The target was a CopG family transcriptional regulator.

Target sequence: MKVTDLPKHWEDKKEDTDRPQSYTLRLPLEDAARIAALAELYPDRSETDILNDMIGAALDDLTRQTPLKGKLESVKK

Starting minibinder sequence: SEAEELLEEARAMFERLGIDASELSRKAVIKIYKRVKSSEFGEYVVPPPPYDAGEDDEEFLRSLVRIYLSFLAKQ

Predicted complex (target, then binder):
């Protein structure tokens, strides 16, 4: 799932909460403020939900060849 | 008033951070600002990456989040 798809995804009902929770991530207050703002815009998602989806999408892009993803967008659309 | 000054300070913070607060209520803006003023870290329990990311993954994940937050702000 692309990062640009996340706002629409967050408007939908949450569907999966069974992922293992084993890493504590600390963010600077500036980034925490940005995440809190997103959680206010999408009330069916917690800050943790938003963060998990964001990290998942970003890692998916990176592990699937991020340079090719940018090239693909310019060619296909 | 103190409430108006607090709201003005909160909006200045949002503008400095590049956060579009136009769709946020006054209560939401003030709530977030007070959280930042308390100097609390944003602490989150997340799944690990789907592959071994190494031992110092916190800085990697933190940078990743910063980049994607900036991307969402640009549209």
């Amino acid at each position: 799932m692309k990062v640009t798809d996340l706002p629409k995804h967050w408007e939908d009902k949450k569907e999966d909460t069974d992922r293992p929770q084993s890493y504590t991530l600390r963010l600077p207050l500036e980034d925490a403020a940005r995440i809190a703002a997103l959680a206010e815009l999408y009330p069916d998602r917690s800050e943790t939900d938003i963060l998990n989806d964001m990290i998942g999408a970003a890692l998916d892009d990176l592990t699937r060849q991020t340079p090719l993803k940018g090239k693909l967008e310019s060619v296909k659309k | 008033s103190e409430a108006e000054e607090l709201l003005e300070e909160a909006r200045a913070m949002f503008e400095r951070l590049g956060i579009d607060a136009s769709e946020l209520s006054r209560k939401a803006v003030i709530k977030i600002y007070k959280r930042v003023k308390s100097s609390e870290f944003g602490e989150y329990v997340v799944p690990p990456p789907p592959y071994d990311a190494g031992e110092d993954d916190e800085e990697f994940l933190r940078s990743l989040v910063r980049i994607y937050l900036s991307f969402l702000a640009k549209q």

All structures, and the effect of every sequence change, were computed predictions rather than measurements.

The first mutant carried Val45Met, in the binder's strand, where valine had rested against target Gln21. Predicted binding was essentially unchanged, and the starting design remained the baseline. Methionine reached target Ser22 and Thr24 as well as Gln21, but extra contact with these polar residues apparently offered little.

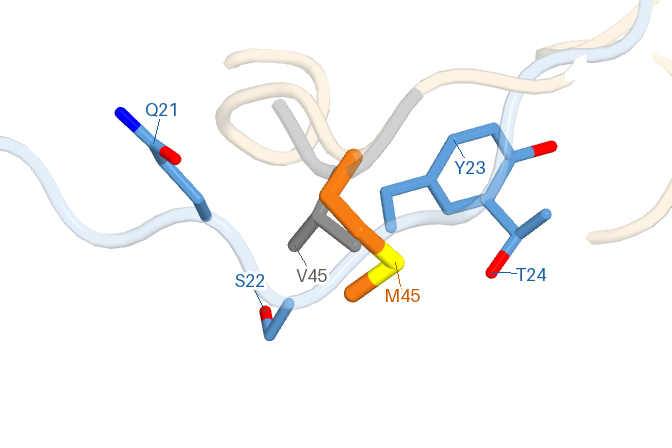
Val45Met near target Gln21, Ser22 and Thr24, with the old side chain in gray, the new one in orange and target residues in blue. Throughout, dashed lines are the polar contacts of just the one model drawn; the text goes by what most predictions agree on, which may be fewer bonds.

Leu61Val/Arg62His altered the binder's third helix. Leu61 had packed against target Tyr23 and Leu25, while Arg62 had touched target Pro28 and hydrogen-bonded to the Arg26 backbone. Predicted affinity was lower, and the pair was dropped. The mutant could not be placed reliably on the target, so the cause was uncertain, although both new side chains had less reach.

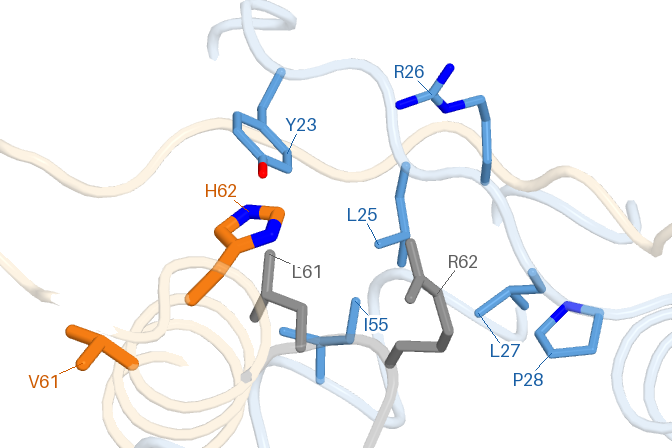
Leu61Val/Arg62His laid onto the baseline pose, near target Tyr23, Leu25, Arg26 and Pro28.

Tyr68Ala removed a third-helix ring that had lain against target Val3, Met54 and Ala58. The calculation favored this change, and the mutant became the baseline. Alanine still touched Val3 and Met54. Binder Leu72 now met target Met54 and binder Pro47 met target Gln21, while binder Arg62 left target Pro28. The smaller residue may have let the helix settle more comfortably against the target.

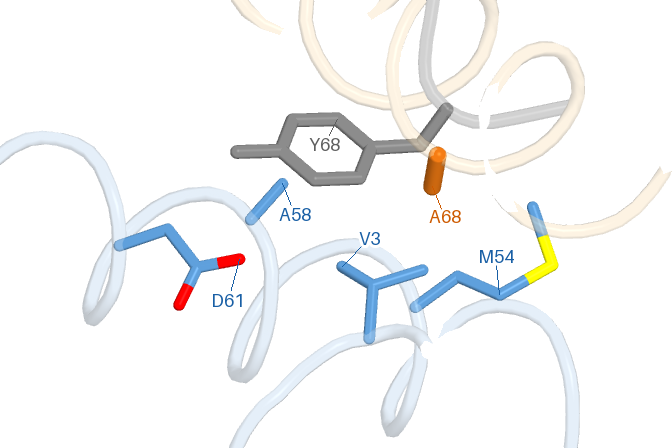
Tyr68Ala beside target Val3, Met54 and Ala58.

Pro50Ser/Ile67Lys replaced a loop proline that had contacted target Leu59 and Leu68, and a third-helix isoleucine next to target Val75. Predicted binding was reduced, so the baseline stood. Serine found no consistent partner, and lysine only grazed target Leu62 and Gln65. Both changes put polar groups where nonpolar ones had packed, and either could have been responsible.

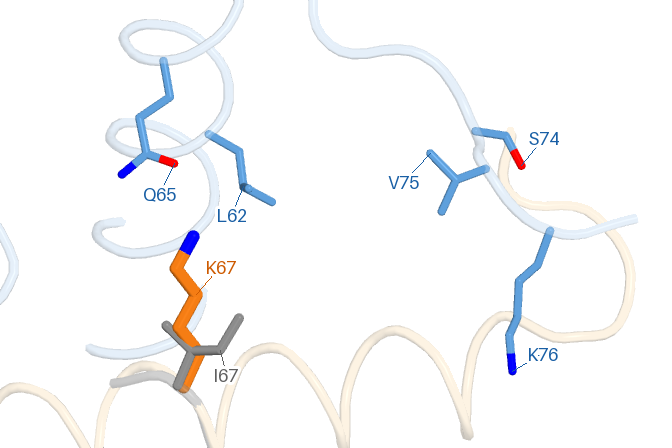
Ile67Lys with target Leu62, Gln65 and Val75.

In Pro47Phe/Arg62Glu, the original loop proline had touched target Gln21, and the helical arginine had hydrogen-bonded to the backbone of target Arg26. Predicted affinity was higher, and both changes joined Tyr68Ala in the baseline. Phe47 lay against target Ser22 and made a backbone hydrogen bond to target Asn52. Glu62 retained a bond to the Arg26 backbone and packed along target Leu25, Arg26 and Leu27. An acid may have suited the neighborhood of that arginine, and the ring offered a broader surface, but neither change was tested alone.

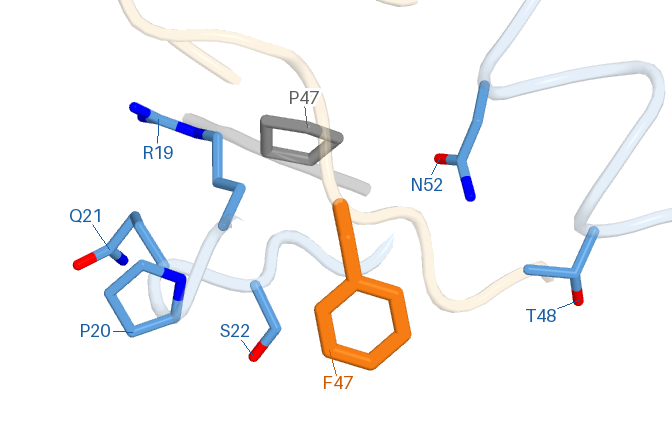
Pro47Phe among target Pro20, Gln21, Ser22 and Asn52.

Val46Glu changed a strand residue that had paired with the backbone of target Tyr23 and pointed toward target Tyr23, Leu25, Leu51 and Ile55. It was strongly disfavored by the calculation and was discarded. No dependable bound arrangement emerged. A likely reason was the cost of taking a carboxylate out of water and placing it among hydrophobic side chains.

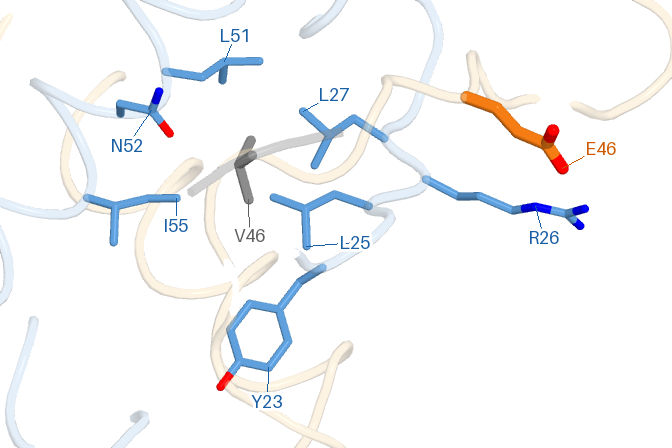
Val46Glu superimposed on the baseline pose, with target Tyr23, Leu25, Leu51 and Ile55.

Ser63Leu/Val65Tyr enlarged two third-helix residues. Ser63 had touched target Val75, and Val65 had sat against target Leu27, Leu51 and Ile55. Predicted affinity was far lower, and neither change was kept. Leu63 met target Leu72, while Tyr65 contacted target Leu25, Leu51 and Ile55 and hydrogen-bonded to the Leu51 backbone. However, binder Val46 lost target Ile55, and binder Tyr51 and Glu58 lost target Tyr23. The tyrosine may have crowded the core despite its new bond, though Leu63 could also have contributed.

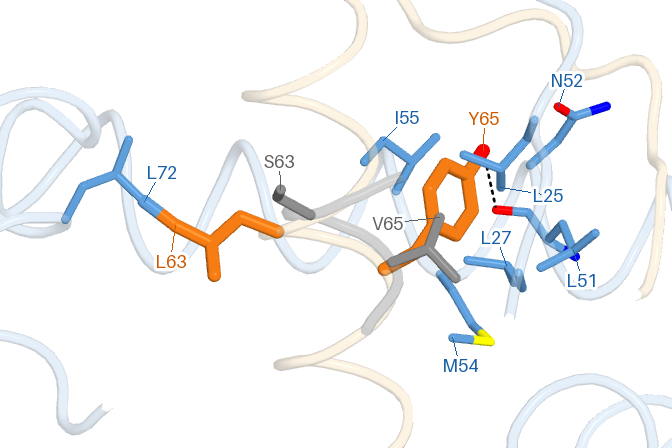
Ser63Leu/Val65Tyr with target Leu25, Leu27, Leu51, Ile55 and Leu72.

Tyr44Met/Leu64Ala involved both the strand and the third helix. Tyr44 had paired with the backbone of target Leu25 and contacted target Leu27, Ala32, Ile35, Glu47 and Leu51; Leu64 had covered target Ala58 and Leu59. The pair was expected to reduce affinity and was set aside. Methionine preserved the backbone pairing but packed only against Ala32 and Leu51, and alanine scarcely reached the target. Thinner hydrophobic packing at either site could explain the result.

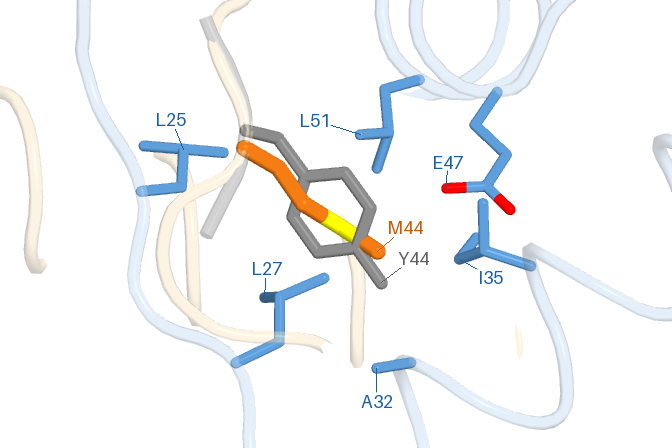
Tyr44Met amid target Leu25, Leu27, Ala32, Ile35 and Leu51.

Val45Ser/Asp57Gln replaced a strand valine that by now only brushed the target, and a third-helix aspartate that had touched target Tyr23 and formed a salt bridge with target Lys77. Predicted affinity stayed about level, and the baseline was retained. Ser45 contacted target Gln21, while Gln57 kept Tyr23 without the salt bridge. Together with Val45Met, this suggested that position 45 tolerated quite different side chains.

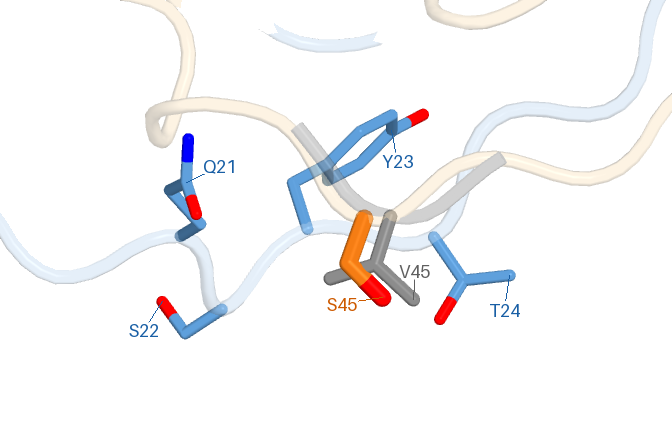
Val45Ser alongside target Gln21, Ser22, Tyr23 and Thr24.

Val46Ala shortened the strand side chain that had faced target Tyr23, Leu25, Leu51 and Ile55. The calculation showed no clear preference, so valine stayed. Alanine kept the backbone bond to Tyr23 but packed only against Leu25, while binder Val45 and Phe47 gained contacts with target Asn52. Small adjustments may have offset the lost packing. This also implied that glutamate had been penalized for its charge or length, more than for removing valine.

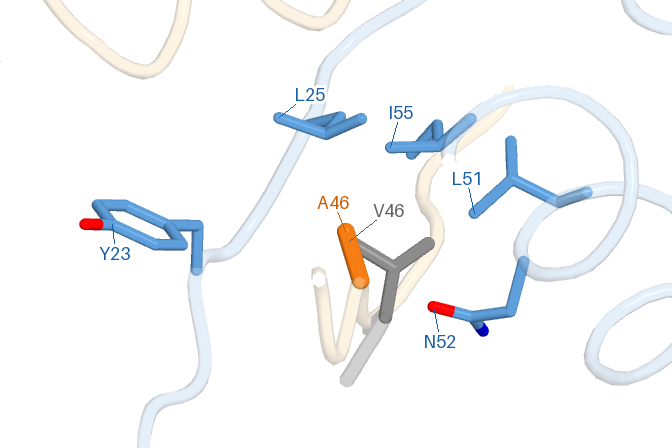
Val46Ala facing target Tyr23, Leu25, Leu51 and Ile55.

Leu69Ile moved the branch point of a third-helix side chain lying against target Asp31, Arg34, Ile35 and Met54. It left predicted binding much as before and was not adopted. Isoleucine touched the same residues, and binder Arg66 gained a salt bridge with target Asp31. The site seemed to accept either shape of aliphatic side chain.

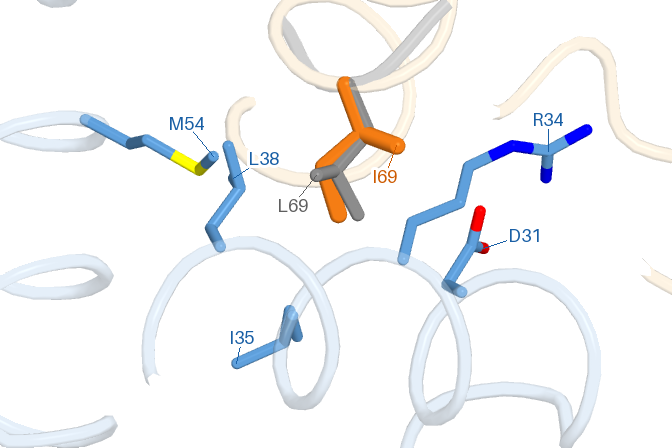
Leu69Ile against target Asp31, Arg34, Ile35 and Met54.

Tyr44Glu/Leu72Tyr exchanged the strand tyrosine, which had nestled among target Leu27, Ala32, Ile35, Glu47 and Leu51, and a third-helix leucine that had touched target Val3 and Pro7. Predicted binding was greatly reduced, and the baseline held. The complex was too uncertain for contacts to be assigned. Glutamate would plausibly have been a poor match for a hydrophobic site bordered by another acid, but its effect could not be separated from that of Leu72Tyr.

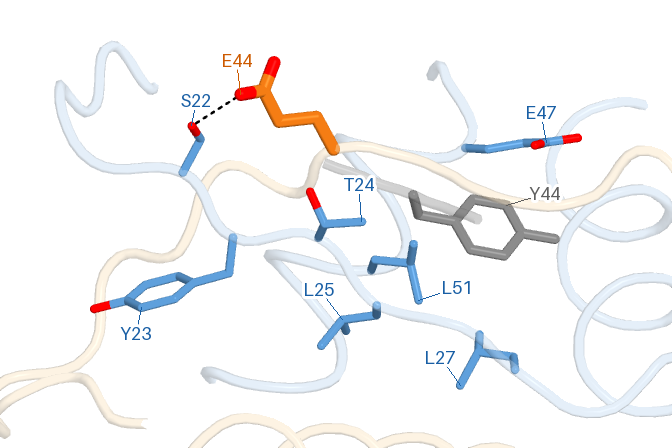
Tyr44Glu with target Leu25, Leu27, Glu47 and Leu51.

Leu17Tyr lay in the binder's first helix, where leucine had touched target Glu30 and made a backbone hydrogen bond to target Arg34. This change was expected to enhance affinity and was added to the baseline. Tyrosine kept both interactions and extended to target Leu29 and Ala33, while binder Arg66 formed a salt bridge with target Asp31. Wider coverage of the target helix was the likelier explanation, since the same bridge had appeared with Leu69Ile without a net benefit.

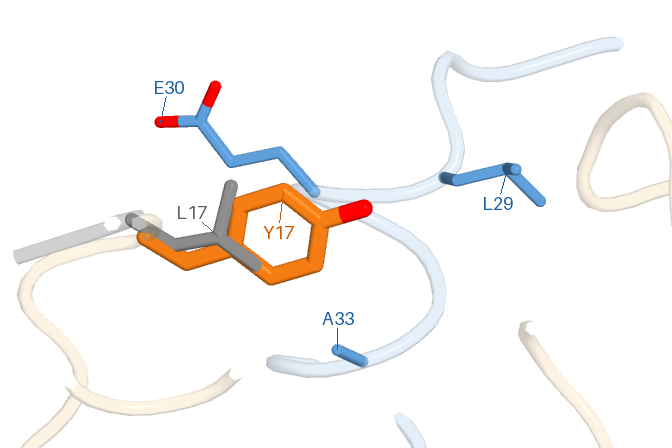
Leu17Tyr next to target Leu29, Glu30 and Ala33.

Phe47Asn/Glu58Leu replaced the loop phenylalanine, which had rested on target Pro20 and Ser22, and a third-helix glutamate that had lain along target Tyr23 and Leu25. The calculation disfavored the mutant, and it was not carried forward. Asn47 hydrogen-bonded to target Arg19, Gln21 and Asn52, and Leu58 retained only Tyr23. Binder Glu62 also lost its hold on target Arg26. The new polar contacts apparently did not repay the interactions given up.

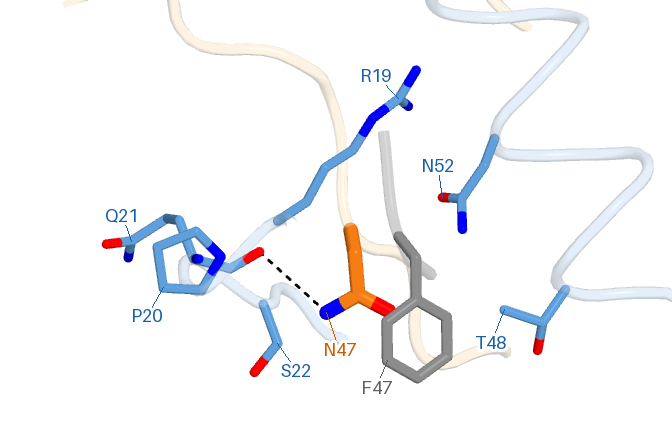
Phe47Asn near target Arg19, Pro20, Gln21, Ser22 and Asn52.

Pro48Lys changed the adjacent loop residue, which had packed against target Tyr23. Predicted affinity was lower, so proline remained. Lysine still touched Tyr23 and added a backbone hydrogen bond with target Gln21, but binder Pro49 lost target Gly56 and binder Tyr51 lost target Tyr23. Proline restricts backbone motion and may have held these neighbors in position.

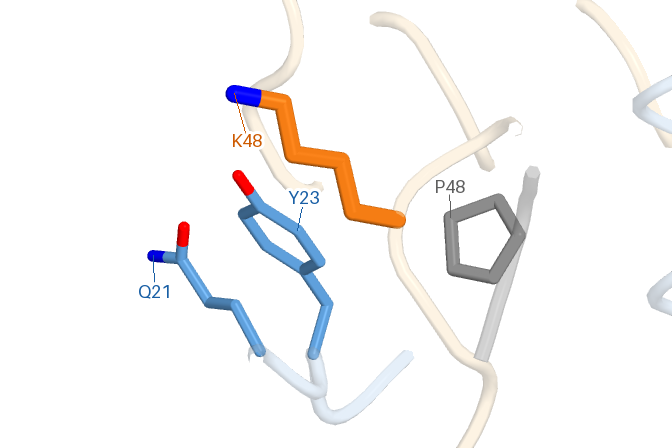
Pro48Lys near target Gln21 and Tyr23, with the old binder laid onto the new pose.

Pro49Ala/Tyr51Val lay further along that loop. Pro49 had contacted target Gly56 and Leu59, and Tyr51 had spanned target Tyr23 and Leu59. The pair was expected to reduce affinity sharply and was rejected. Alanine made no lasting contact, and valine reached only Leu59. Binder Phe60, Ser63 and Ile67 also lost contacts around target Lys71 and Val75, suggesting that trimming the loop's side chains disturbed the third helix too.

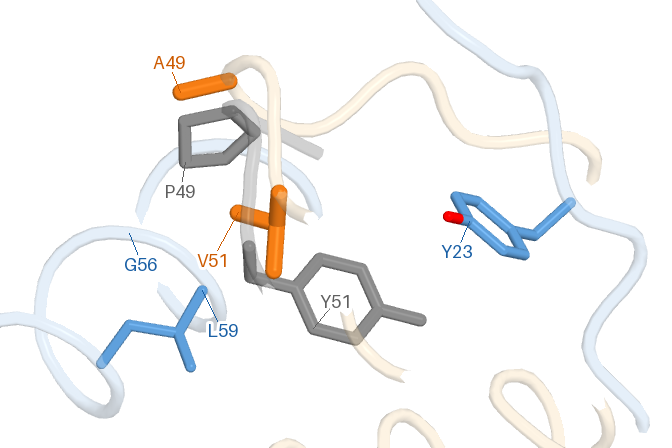
Pro49Ala/Tyr51Val with target Tyr23, Gly56 and Leu59.

Val46Glu was tried again, now with Tyr17 in the binder. Valine had still been paired with the target Tyr23 backbone and surrounded by target Tyr23, Leu25, Leu51 and Ile55. Predicted affinity was again far lower, leaving the baseline in place. Once more no reliable pose was found, consistent with a hydrophobic site that could not accommodate the charge.

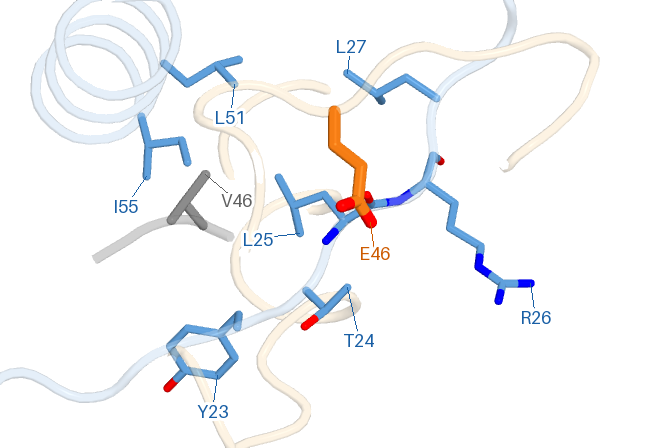
Val46Glu overlaid on the baseline pose, beside target Tyr23, Leu25, Leu51 and Ile55.

The best design carried Leu17Tyr/Pro47Phe/Arg62Glu/Tyr68Ala. Its predicted binding was greatly improved over the starting design, and its interface was modelled with confidence.

Final sequence: SEAEELLEEARAMFERYGIDASELSRKAVIKIYKRVKSSEFGEYVVFPPPYDAGEDDEEFLESLVRIALSFLAKQ

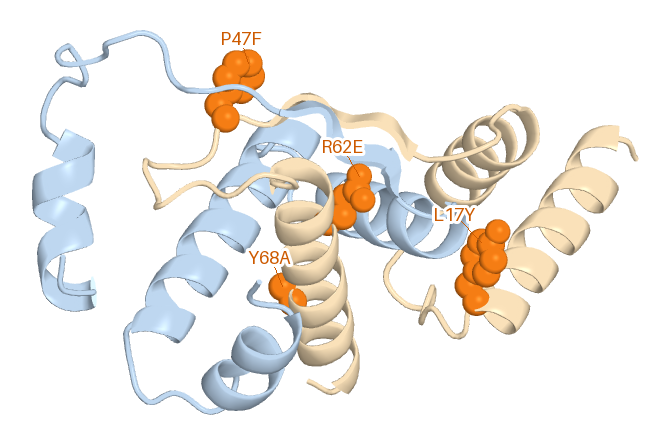
The whole final complex, with the target in pale blue, the binder in pale orange and the changed side chains as orange spheres.

Overall, the predictions favored a binder that paired its strand, through positions 42, 44 and 46, with the backbone of target Leu27, Leu25 and Tyr23, and covered the adjoining hydrophobic surface around target Leu51 and Ile55. That core was suited by tyrosine at binder position 44, valine or alanine at 46, and valine at 65. The third helix did better with alanine than tyrosine at 68 and accepted leucine or isoleucine at 69. At the edges, tyrosine was preferred at 17 and proline at 48, while position 45 was permissive.

Paired changes gave less direct support for phenylalanine at binder position 47 and glutamate at 62, and for keeping Pro49, Pro50 and Tyr51 in the loop and Leu61, Leu64 and Ile67 in the helix. The calculations argued most clearly against an acid at 46. With less certainty, they also argued against an acid at 44, a bulky ring at 65, and giving up established packing for extra hydrogen bonds.